# Nanobody variants against a Latilactobacillus Sapep family Mn(2+)-dependent dipeptidase

Target sequence: MKAIRADFKALFEQYEAEFLADLKAVLRVPSVRGVKTYQAPFGIGPKRALETVLSIATRMGFRTGQVGDCVGWAEYGPDESQAPTYFGILGHLDVVDVENDWHYPPFDLTQVDNFLYGRGVLDNKGPLLSTLFALYLIKTQKITFKHRVRIIFGTDEESGSQDIPVYLQQEAAPYAGFTPDCKFPAVYGERGLLDVQLSLPITDGSERQITAIDGPDRPILSVA

Starting nanobody (both chains numbered sequentially, without antibody numbering): QVQLQESGGGLVQAGGSLTLSCAVSGLISSIFAVGWFRQAPGKEREFVAAISWILGKTYYTDSVKGRFTISRDNAKNTVFLQMNSLKPEDTAVYYCAAQEFGSPGGPEDVEGYDYWGQGTQVTVSS

A model of the two together, with the target as the first chain:
């Protein structure tokens, strides 16, 4: 299925600097699980990362929300009254702590040639922010969905996923979804070679949901 | 780059009120949070209150909770600190500061702030 592939490659190249700046902002938050506080169930670090991503998503113009100070979401498409169920994309903003011997600053974004380095670039801030940015590019092109699509930002994947039950106390489970928490080369971007490939089922009545929002198996953002 | 201009400081009797204003200009899109800090003579600069620019979440140091309120006016890019029930220990130079996206530290950490105003004196007499 190849509805609009070429448009997004050129579009992403126009917005690459904005993407890298937003990714850097999230990577610079050391979102390692810390001491629980009343407003930060998994520590100040994960909470700061959540607030940073929610600020980015709100600035992008998405509908956003937060549950229990530990899970956030951003969504696009028809609102809940028109689409009571949603397709979910589940990621997490918490990272494992760093060991000694990092060659580059661990809580920053370092680009060397076609590679990006930083704690979370691979697991899971990189893939998660790539998903958010792909949805943002769709939004800037005013492409509409018949289905509600929601990205869910967790903060406790690395130490037990205790945030997910909190989310489900207030929010319905998605009818289908995926997690971008897979082992791509999160290393990135050859200049001029970043591709965004989105598979959109743009046909009246023949598709009842977005069949995919994926990046290709390519460097860095795995987006084309 | 971001510029910050404070106003509204002055002399007030204990129990009184003041409103500080911070006009924010320049590259507004880079701002994650705006905060107020204060420095009394002979002391280090300390956090007072902050507000996240887009989400509007507020942060307060314990000694001002319930007495001070931070707010902003989106149309004017202005942050306000309403200070009620002022005490002599609130006497300090008050600084407005802005934190960029990606700055290390939280809105309560002085080292996380990238741009600073010139300060405005608040003096609370007994």
């Amino acid at each position: 299925m190849k509805a609009i592939r070429a448009d997004f490659k050129a579009l992403f190249e126009q917005y690459e600097a904005e993407f890298l700046a937003d990714l850097k902002a999230v990577l610079r938050v050391p979102s390692v699980r810390g001491v629980k506080t009343y407003q930060a169930p998994f520590g100040i670090g994960p909470k700061r990362a959540l607030e940073t991503v929610l600020s980015i998503a709100t600035r992008m113009g998405f509908r956003t929300g937060q549950v229990g100070d530990c899970v956030g979401w951003a969504e696009y498409g028809p609102d809940e009254s028109q689409a009571p169920t949603y397709f979910g994309i589940l990621g997490h903003l918490d990272v494992v702590d760093v060991e000694n011997d990092w060659h580059y600053p661990p809580f920053d974004l370092t680009q060397v040639d076609n590679f990006l380095y930083g704690r979370g670039v691979l697991d899971n801030k990189g893939p998660l922010l790539s998903t958010l940015f792909a949805l943002y590019l769709i939004k800037t092109q005013k492409i509409t969905f018949k289905h509600r699509v929601r990205i869910i930002f967790g903060t406790d994947e690395e130490s037990g996923s205790q945030d997910i039950p909190v989310y489900l106390q207030q929010e319905a489970a998605p009818y289908a979804g995926f997690t971008p928490d897979c082992k791509f080369p999160a290393v990135y971007g050859e200049r001029g070679l970043l591709d965004v490939q989105l598979s959109l089922p743009i046909t009246d009545g023949s598709e009842r949901q977005i069949t995919a929002i994926d990046g290709p198996d390519r460097p860095i953002l795995s987006v084309a | 780059q971001v510029q910050l201009q404070e106003s509204g400081g002055g002399l007030v009797q204990a129990g009184g009120s003041l409103t500080l204003s911070c006009a924010v200009s320049g590259l507004i899109s880079s701002i994650f949070a705006v905060g107020w800090f204060r420095q009394a003579p002979g002391k280090e600069r300390e956090f007072v209150a902050a507000i996240s620019w887009i989400l509007g979440k507020t942060y307060y140091t314990d000694s001002v909770k319930g007495r001070f309120t931070i707010s902003r006016d989106n149309a004017k890019n202005t942050v306000f600190l309403q200070m009620n029930s002022l005490k002599p220990e609130d006497t300090a130079v008050y600084y407005c500061a802005a934190q960029e996206f990606g700055s290390p530290g939280g809105p309560e950490d002085v080292e996380g702030y990238d741009y600073w105003g010139q300060g405005t004196q608040v003096t609370v007499s007994s």

All structures and binding changes below came from a model's predictions of each variant's interface, and none was measured.

## K to R at position 57 and G to R at position 105

Binder K57, in CDR2, sat near the like charge of target K47, while G105, in CDR3, had no steady contact. Put simply, replacing both with arginine was predicted to make the binder stick about as tightly as the starting design, which remained the incumbent.

R57 lay against target E51 and formed a salt bridge with it, but was still close to target K47. R105 only grazed target R48. Binder F101 gained contact with target A25 and T52, and binder P107 left target R48. These gains and losses may have cancelled.

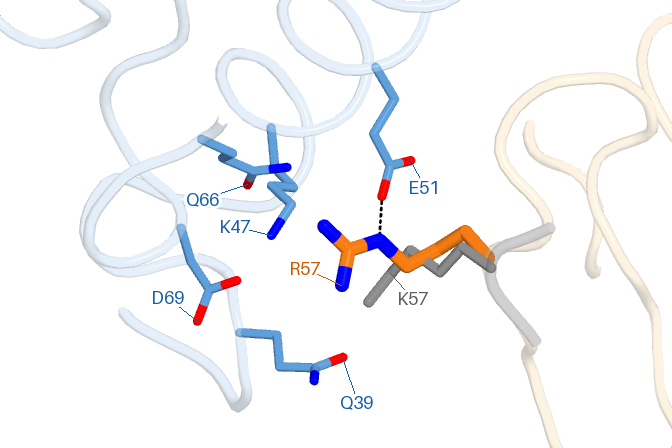
K to R at position 57 near target Q39, K47, E51, Q66 and D69, with the old side chain gray, the new one orange and target residues blue. Dashes in these pictures mark polar contacts in a single prediction; a bond that most other predictions lack is treated as absent in the text.

## K to S at position 57 and G to T at position 102

Binder K57 neighbored target K47, and G102 in CDR3 brushed target A25 and R28. The variant carrying serine at 57 and threonine at 102 fell far short of the incumbent in predicted binding.

The model could not place it reliably. Serine removed a possible repulsion, but also the reach and charge needed to pair with nearby acidic residues, while branched threonine may have restricted the loop. Either could have been responsible.

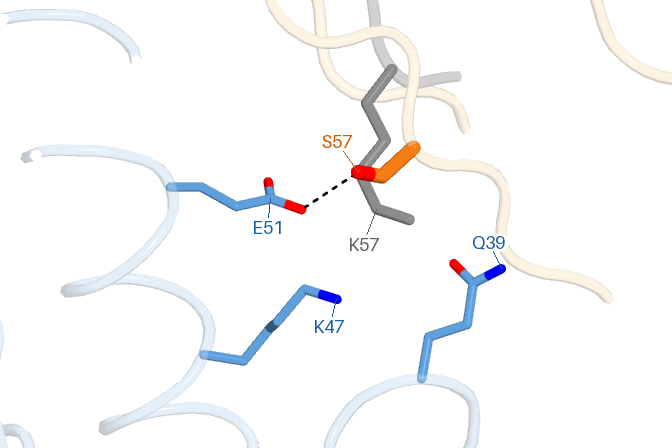
K to S at position 57, with target Q39, K47 and E51.

## G to R at position 105

Binder G105 had no lasting contact with the target. When it came to arginine alone at this position, predicted binding stayed about where it was, and the incumbent was kept.

R105 hydrogen-bonded to target R48 through the backbone, an interaction that needs no arginine side chain. Binder P104 settled against target R28 as binder P107 lost target R48, suggesting that the loop had merely traded contacts.

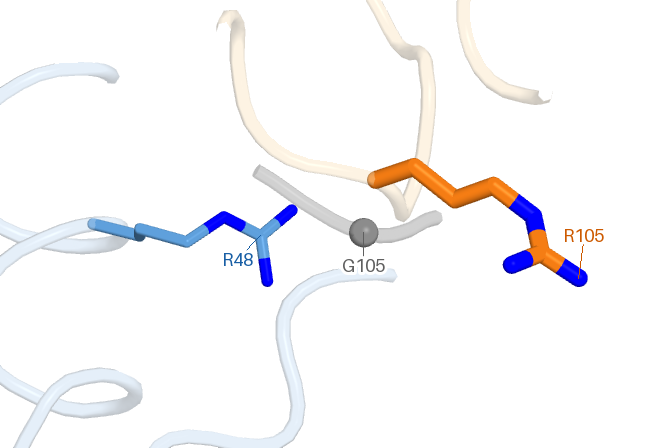
G to R at position 105, with target R48.

## Y to F at position 59 and P to V at position 107

Binder Y59, in CDR2, hydrogen-bonded to target E51, and binder P107 rested against target R48. Once they became phenylalanine and valine, the binder was expected to grip more loosely than the incumbent.

No dependable pose emerged. Phenylalanine lacks the hydroxyl that lets tyrosine donate a hydrogen bond to a carboxylate, a plausible cost. Losing proline could also have loosened CDR3, and the variant did not separate these effects.

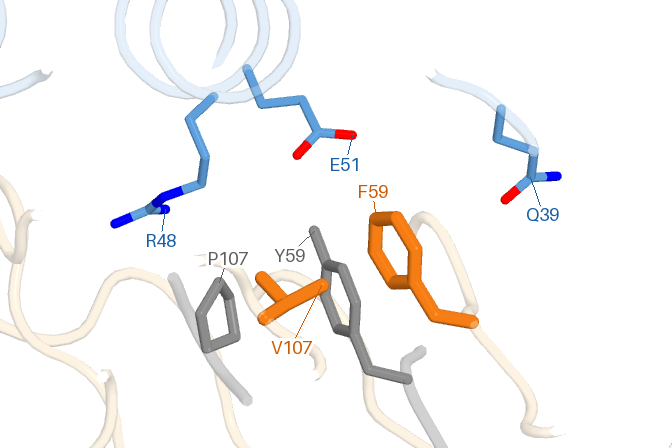
Y to F at position 59 and P to V at position 107, with target Q39, R48 and E51.

## K to R at position 57

Binder K57, close to target K47, was this time replaced alone. In short, arginine left the binder sticking about as well as before in the prediction, and was not adopted.

R57 formed salt bridges with target E51 and D69, and both touched and hydrogen-bonded to target Q39. Binder G105 gained a backbone hydrogen bond to target R48. However, target K47 was still nearby, and binder E108 lost its salt bridge with target R48. The added polar contacts may have done no more than offset that loss and the cost of shedding water.

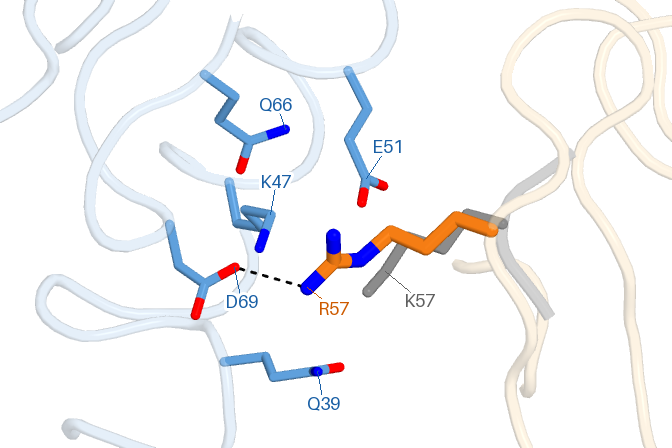
K to R at position 57, with target Q39, K47, E51, Q66 and D69.

## I to Y at position 54 and G to S at position 102

Binder I54, in CDR2, lay across S55, T58 and R59 on a target helix, and binder G102 lightly touched target A25 and R28. With tyrosine at 54 and serine at 102, the variant far outperformed the incumbent in predicted binding and took its place.

Y54 covered the same helix residues, S102 made a backbone hydrogen bond to target R28, and binder P107 came away from target R48. A broad aromatic ring could cover that patch more fully than isoleucine, while serine may have steadied the CDR3 backbone. Neither could be credited alone, and both were carried forward.

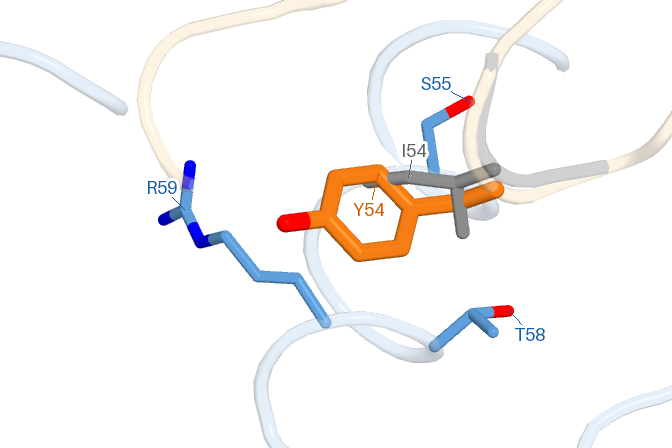
I to Y at position 54, with target S55, T58 and R59.

## A to E at position 33 and G to R at position 105

Binder A33, in CDR1, had no steady contact, and binder G105 now skimmed target R48. With glutamate at 33 and arginine at 105, predicted binding got worse, so the incumbent stood.

E33 formed a salt bridge with target R48, which also gained a backbone hydrogen bond from binder R105 and contact with binder F32. But binder E108 lost its bridge to that arginine, and binder K57 lost both its bridge and its packing with target E51. The new ion pair seemed to come at the expense of existing ones. Since R105 had been neutral earlier, E33 was the likelier cause, though it was not tested alone.

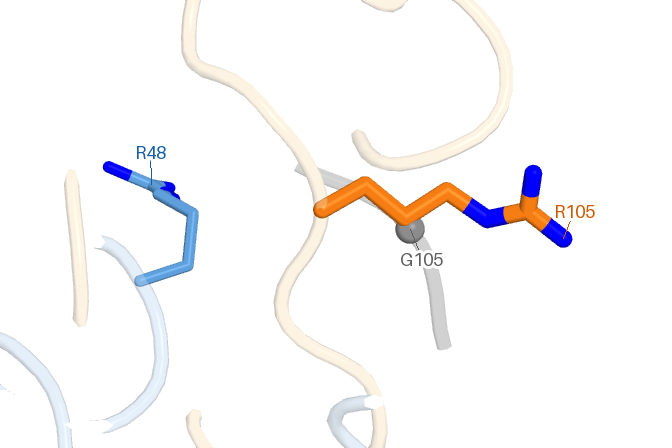
G to R at position 105, with target R48.

## Y to R at position 54 and L to F at position 55

Binder Y54 covered target S55, T58 and R59, while binder L55 nestled against target E51, L54 and S55. Once arginine and phenylalanine took their respective places, the modelled grip was looser than the incumbent's, and the pair was dropped.

The binder adopted a different pose. R54 held no steady contact, and F55 lay against target T58 and R59, where the tyrosine had been. A positive charge may have been unwelcome beside target R59, but with both residues changed and the pose shifted, this said little about phenylalanine itself.

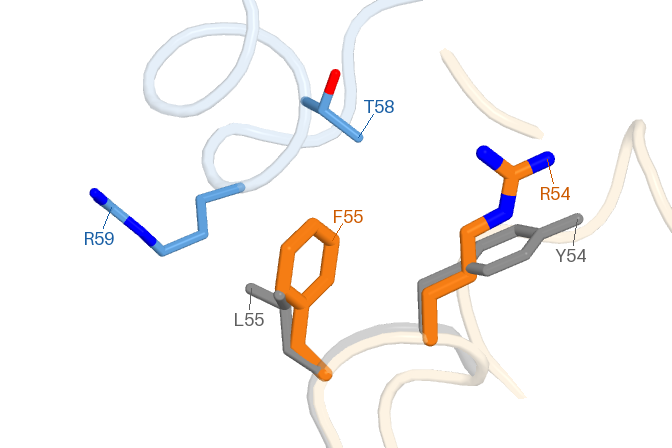
L to F at position 55 and Y to R at position 54, with target T58 and R59 and the old binder laid onto the new pose.

## Y to N at position 54

Binder Y54 lay over target S55, T58 and R59. Put simply, asparagine here was predicted to make the binder stick far less tightly, and tyrosine stayed.

The model found no trustworthy placement. This single replacement showed that position 54 mattered, probably because a short polar amide could not supply the nonpolar surface that tyrosine or isoleucine laid against the helix.

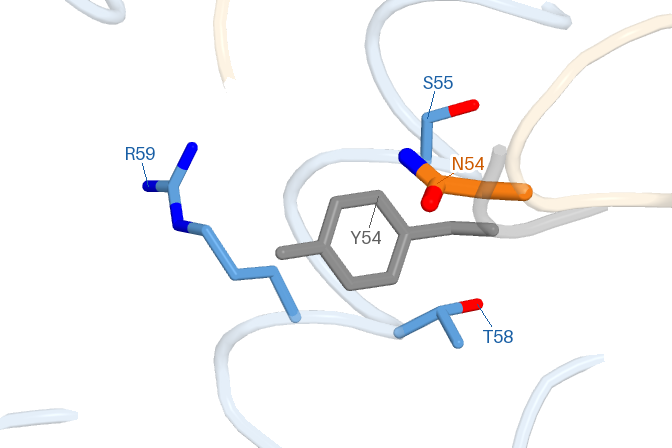
Y to N at position 54, with target S55, T58 and R59.

## S to R at position 29 and L to A at position 55

Binder S29, in CDR1, made a backbone hydrogen bond to target R59, and binder L55 touched target E51, L54 and S55. Carrying arginine at 29 and alanine at 55, the variant greatly underperformed the incumbent in computed binding and was set aside.

Its pose was too uncertain to read contacts from. Alanine removed most of a hydrophobic side chain, and arginine put a like charge near target R59. Either or both might have explained the drop.

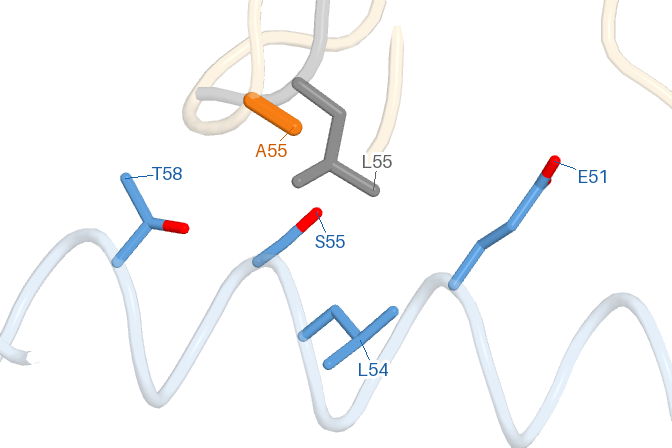
L to A at position 55, with target E51, L54, S55 and T58.

## P to N at position 107

Binder P107 no longer had a steady target contact in the incumbent. As for asparagine here, predicted binding stayed roughly level, and proline was retained.

N107 did not engage the target either. Binder F32 gained contact with target R48, binder P104 met target R28, and binder K57 bridged to target D69. Meanwhile K57 stopped packing against target E51, and binder E108 lost its bridge to target R48. Position 107 appeared to contribute little in this background.

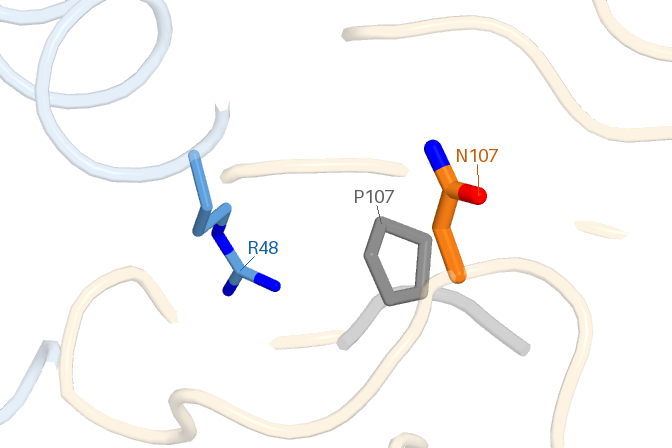
P to N at position 107, with target R48.

## S to L at position 52

Binder S52, in CDR2, made no consistent contact with the target. Once it became leucine, the binder was predicted to grip more tightly, and this variant became the incumbent.

L52 reached target E51 and pressed against it. Binder K57 gave up its own packing there, kept its salt bridge to that glutamate, and added one to target D69. Leucine probably filled space beside the nonpolar stem of the glutamate that serine was too short to reach, which may have freed the lysine to extend.

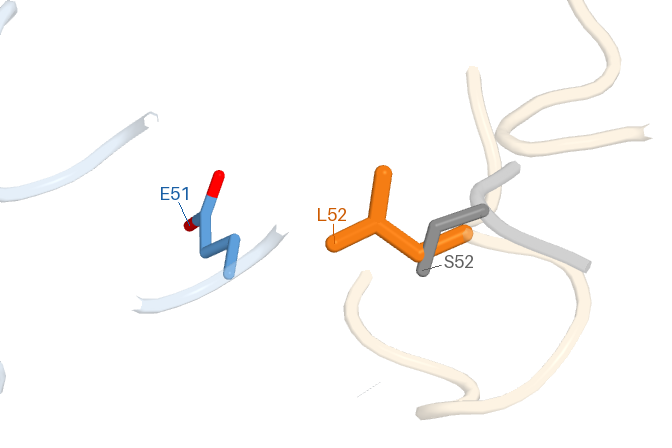
S to L at position 52, with target E51.

## G to R at position 105

In the new incumbent, binder G105 made a backbone hydrogen bond to target R48. Put simply, arginine here was expected to leave the binder sticking much as before, and glycine was kept.

R105 had no steady contact, while binder P104 moved against target R28. As before, the loop seemed to exchange one contact for another, with no useful partner for the arginine side chain.

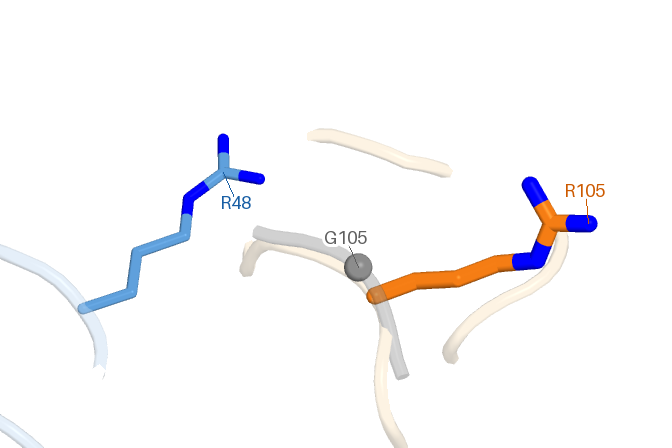
G to R at position 105, with target R48.

## K to R at position 57

Binder K57 now bridged to target E51 and D69 while remaining near target K47. The variant carrying arginine roughly matched the incumbent in predicted binding and did not displace it.

R57 kept the bridge to target E51 and the proximity to K47, but traded target D69 for a hydrogen bond to target Q39. Either long, positive side chain apparently served this mixed-charge patch.

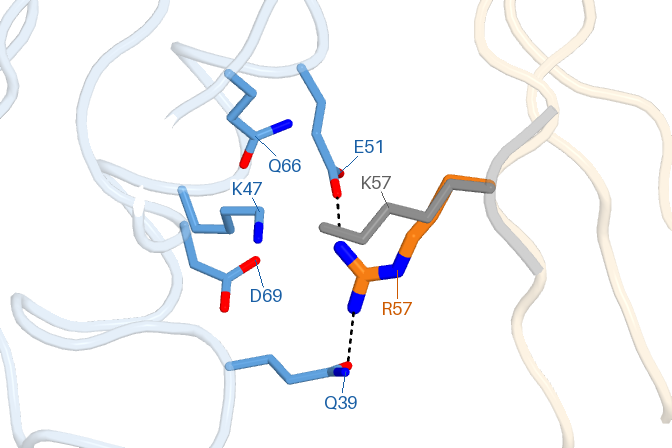
K to R at position 57, with target Q39, K47, E51, Q66 and D69.

## L to F at position 55

Binder L55 sat against target E51, L54 and S55. When it came to phenylalanine alone, predicted binding got better, and the variant became the incumbent.

F55 kept contact with target L54 and, leaving target E51 and S55, reached T64, G65 and Q66 on the target strand. Binder K57 gained a hydrogen bond to target Q66, and binder P104 met target R28 and V29. The flat ring likely fitted between helix and strand, where target G65 has no side chain to obstruct it. This pointed to R54 as the trouble in the earlier pairing, although that variant also lacked binder L52.

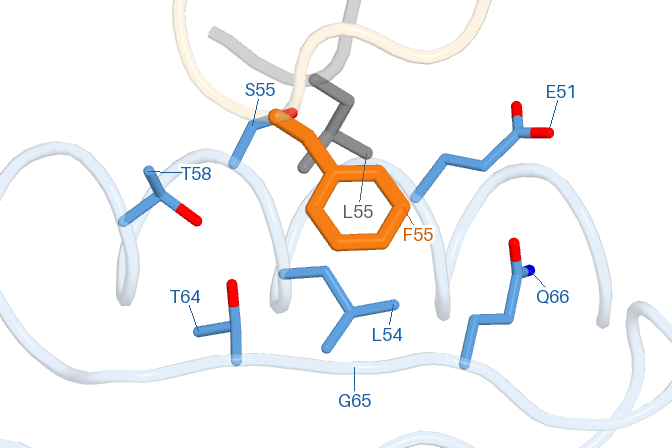
L to F at position 55, with target E51, L54, S55, T58, T64, G65 and Q66.

## Y to Q at position 54

Binder Y54 still covered target S55, T58 and R59. Once glutamine replaced it, the predicted grip was far looser than the incumbent's, and the replacement was discarded.

The model could not settle on a pose. Glutamine is longer than asparagine but fared similarly, suggesting that the patch needed nonpolar bulk more than reach.

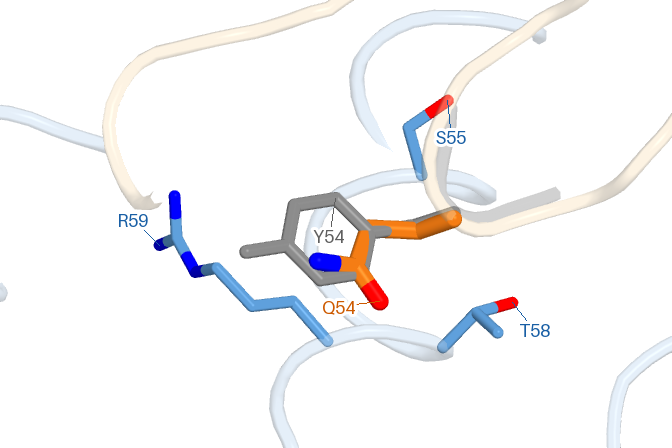
Y to Q at position 54, with target S55, T58 and R59 and the variant laid onto the earlier design's pose.

## The resulting design

The overall best carried S to L at position 52, I to Y at position 54, L to F at position 55 and G to S at position 102. Its interface was confidently modelled, and its predicted binding was far better than the starting design's.

Final sequence: QVQLQESGGGLVQAGGSLTLSCAVSGLISSIFAVGWFRQAPGKEREFVAAILWYFGKTYYTDSVKGRFTISRDNAKNTVFLQMNSLKPEDTAVYYCAAQEFSSPGGPEDVEGYDYWGQGTQVTVSS

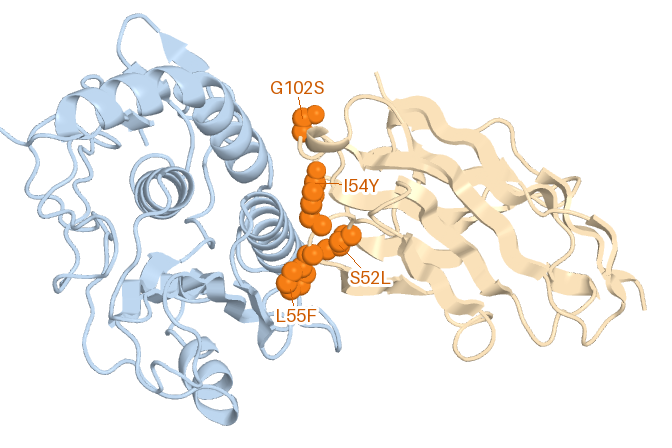
The whole final complex, with the target pale blue, the binder pale orange and side chains that differ from the start as orange spheres.

## What this target wants from a binder

The predictions favored large hydrophobic or aromatic CDR2 side chains along the target helix spanning K47 to R59: binder L52 against target E51, binder Y54 over target S55, T58 and R59, and binder F55 between target L54 and the T64 to Q66 strand. Binder F32 and F101 added aromatic cover on the same helix, though neither was varied.

Around these, the favored design kept a long positive residue at binder position 57 for target E51 and D69, with lysine and arginine about equal, and a hydrogen-bond donor at binder 59 for target E51. Backbone hydrogen bonds linked binder S29 to target R59, binder S102 to target R28, and binder residues 103 to 105 to target R48. Arginine at binder 105 and asparagine at binder 107 offered no predicted gain.

The predictions argued most clearly against polar amides at binder position 54. With less certainty, because they came in pairs, they disfavored arginine at binder 29 or 54, glutamate at 33, small residues at 55 or 57, threonine at 102, and phenylalanine at 59 together with valine at 107. Overall, they rewarded fuller nonpolar packing more than added charge.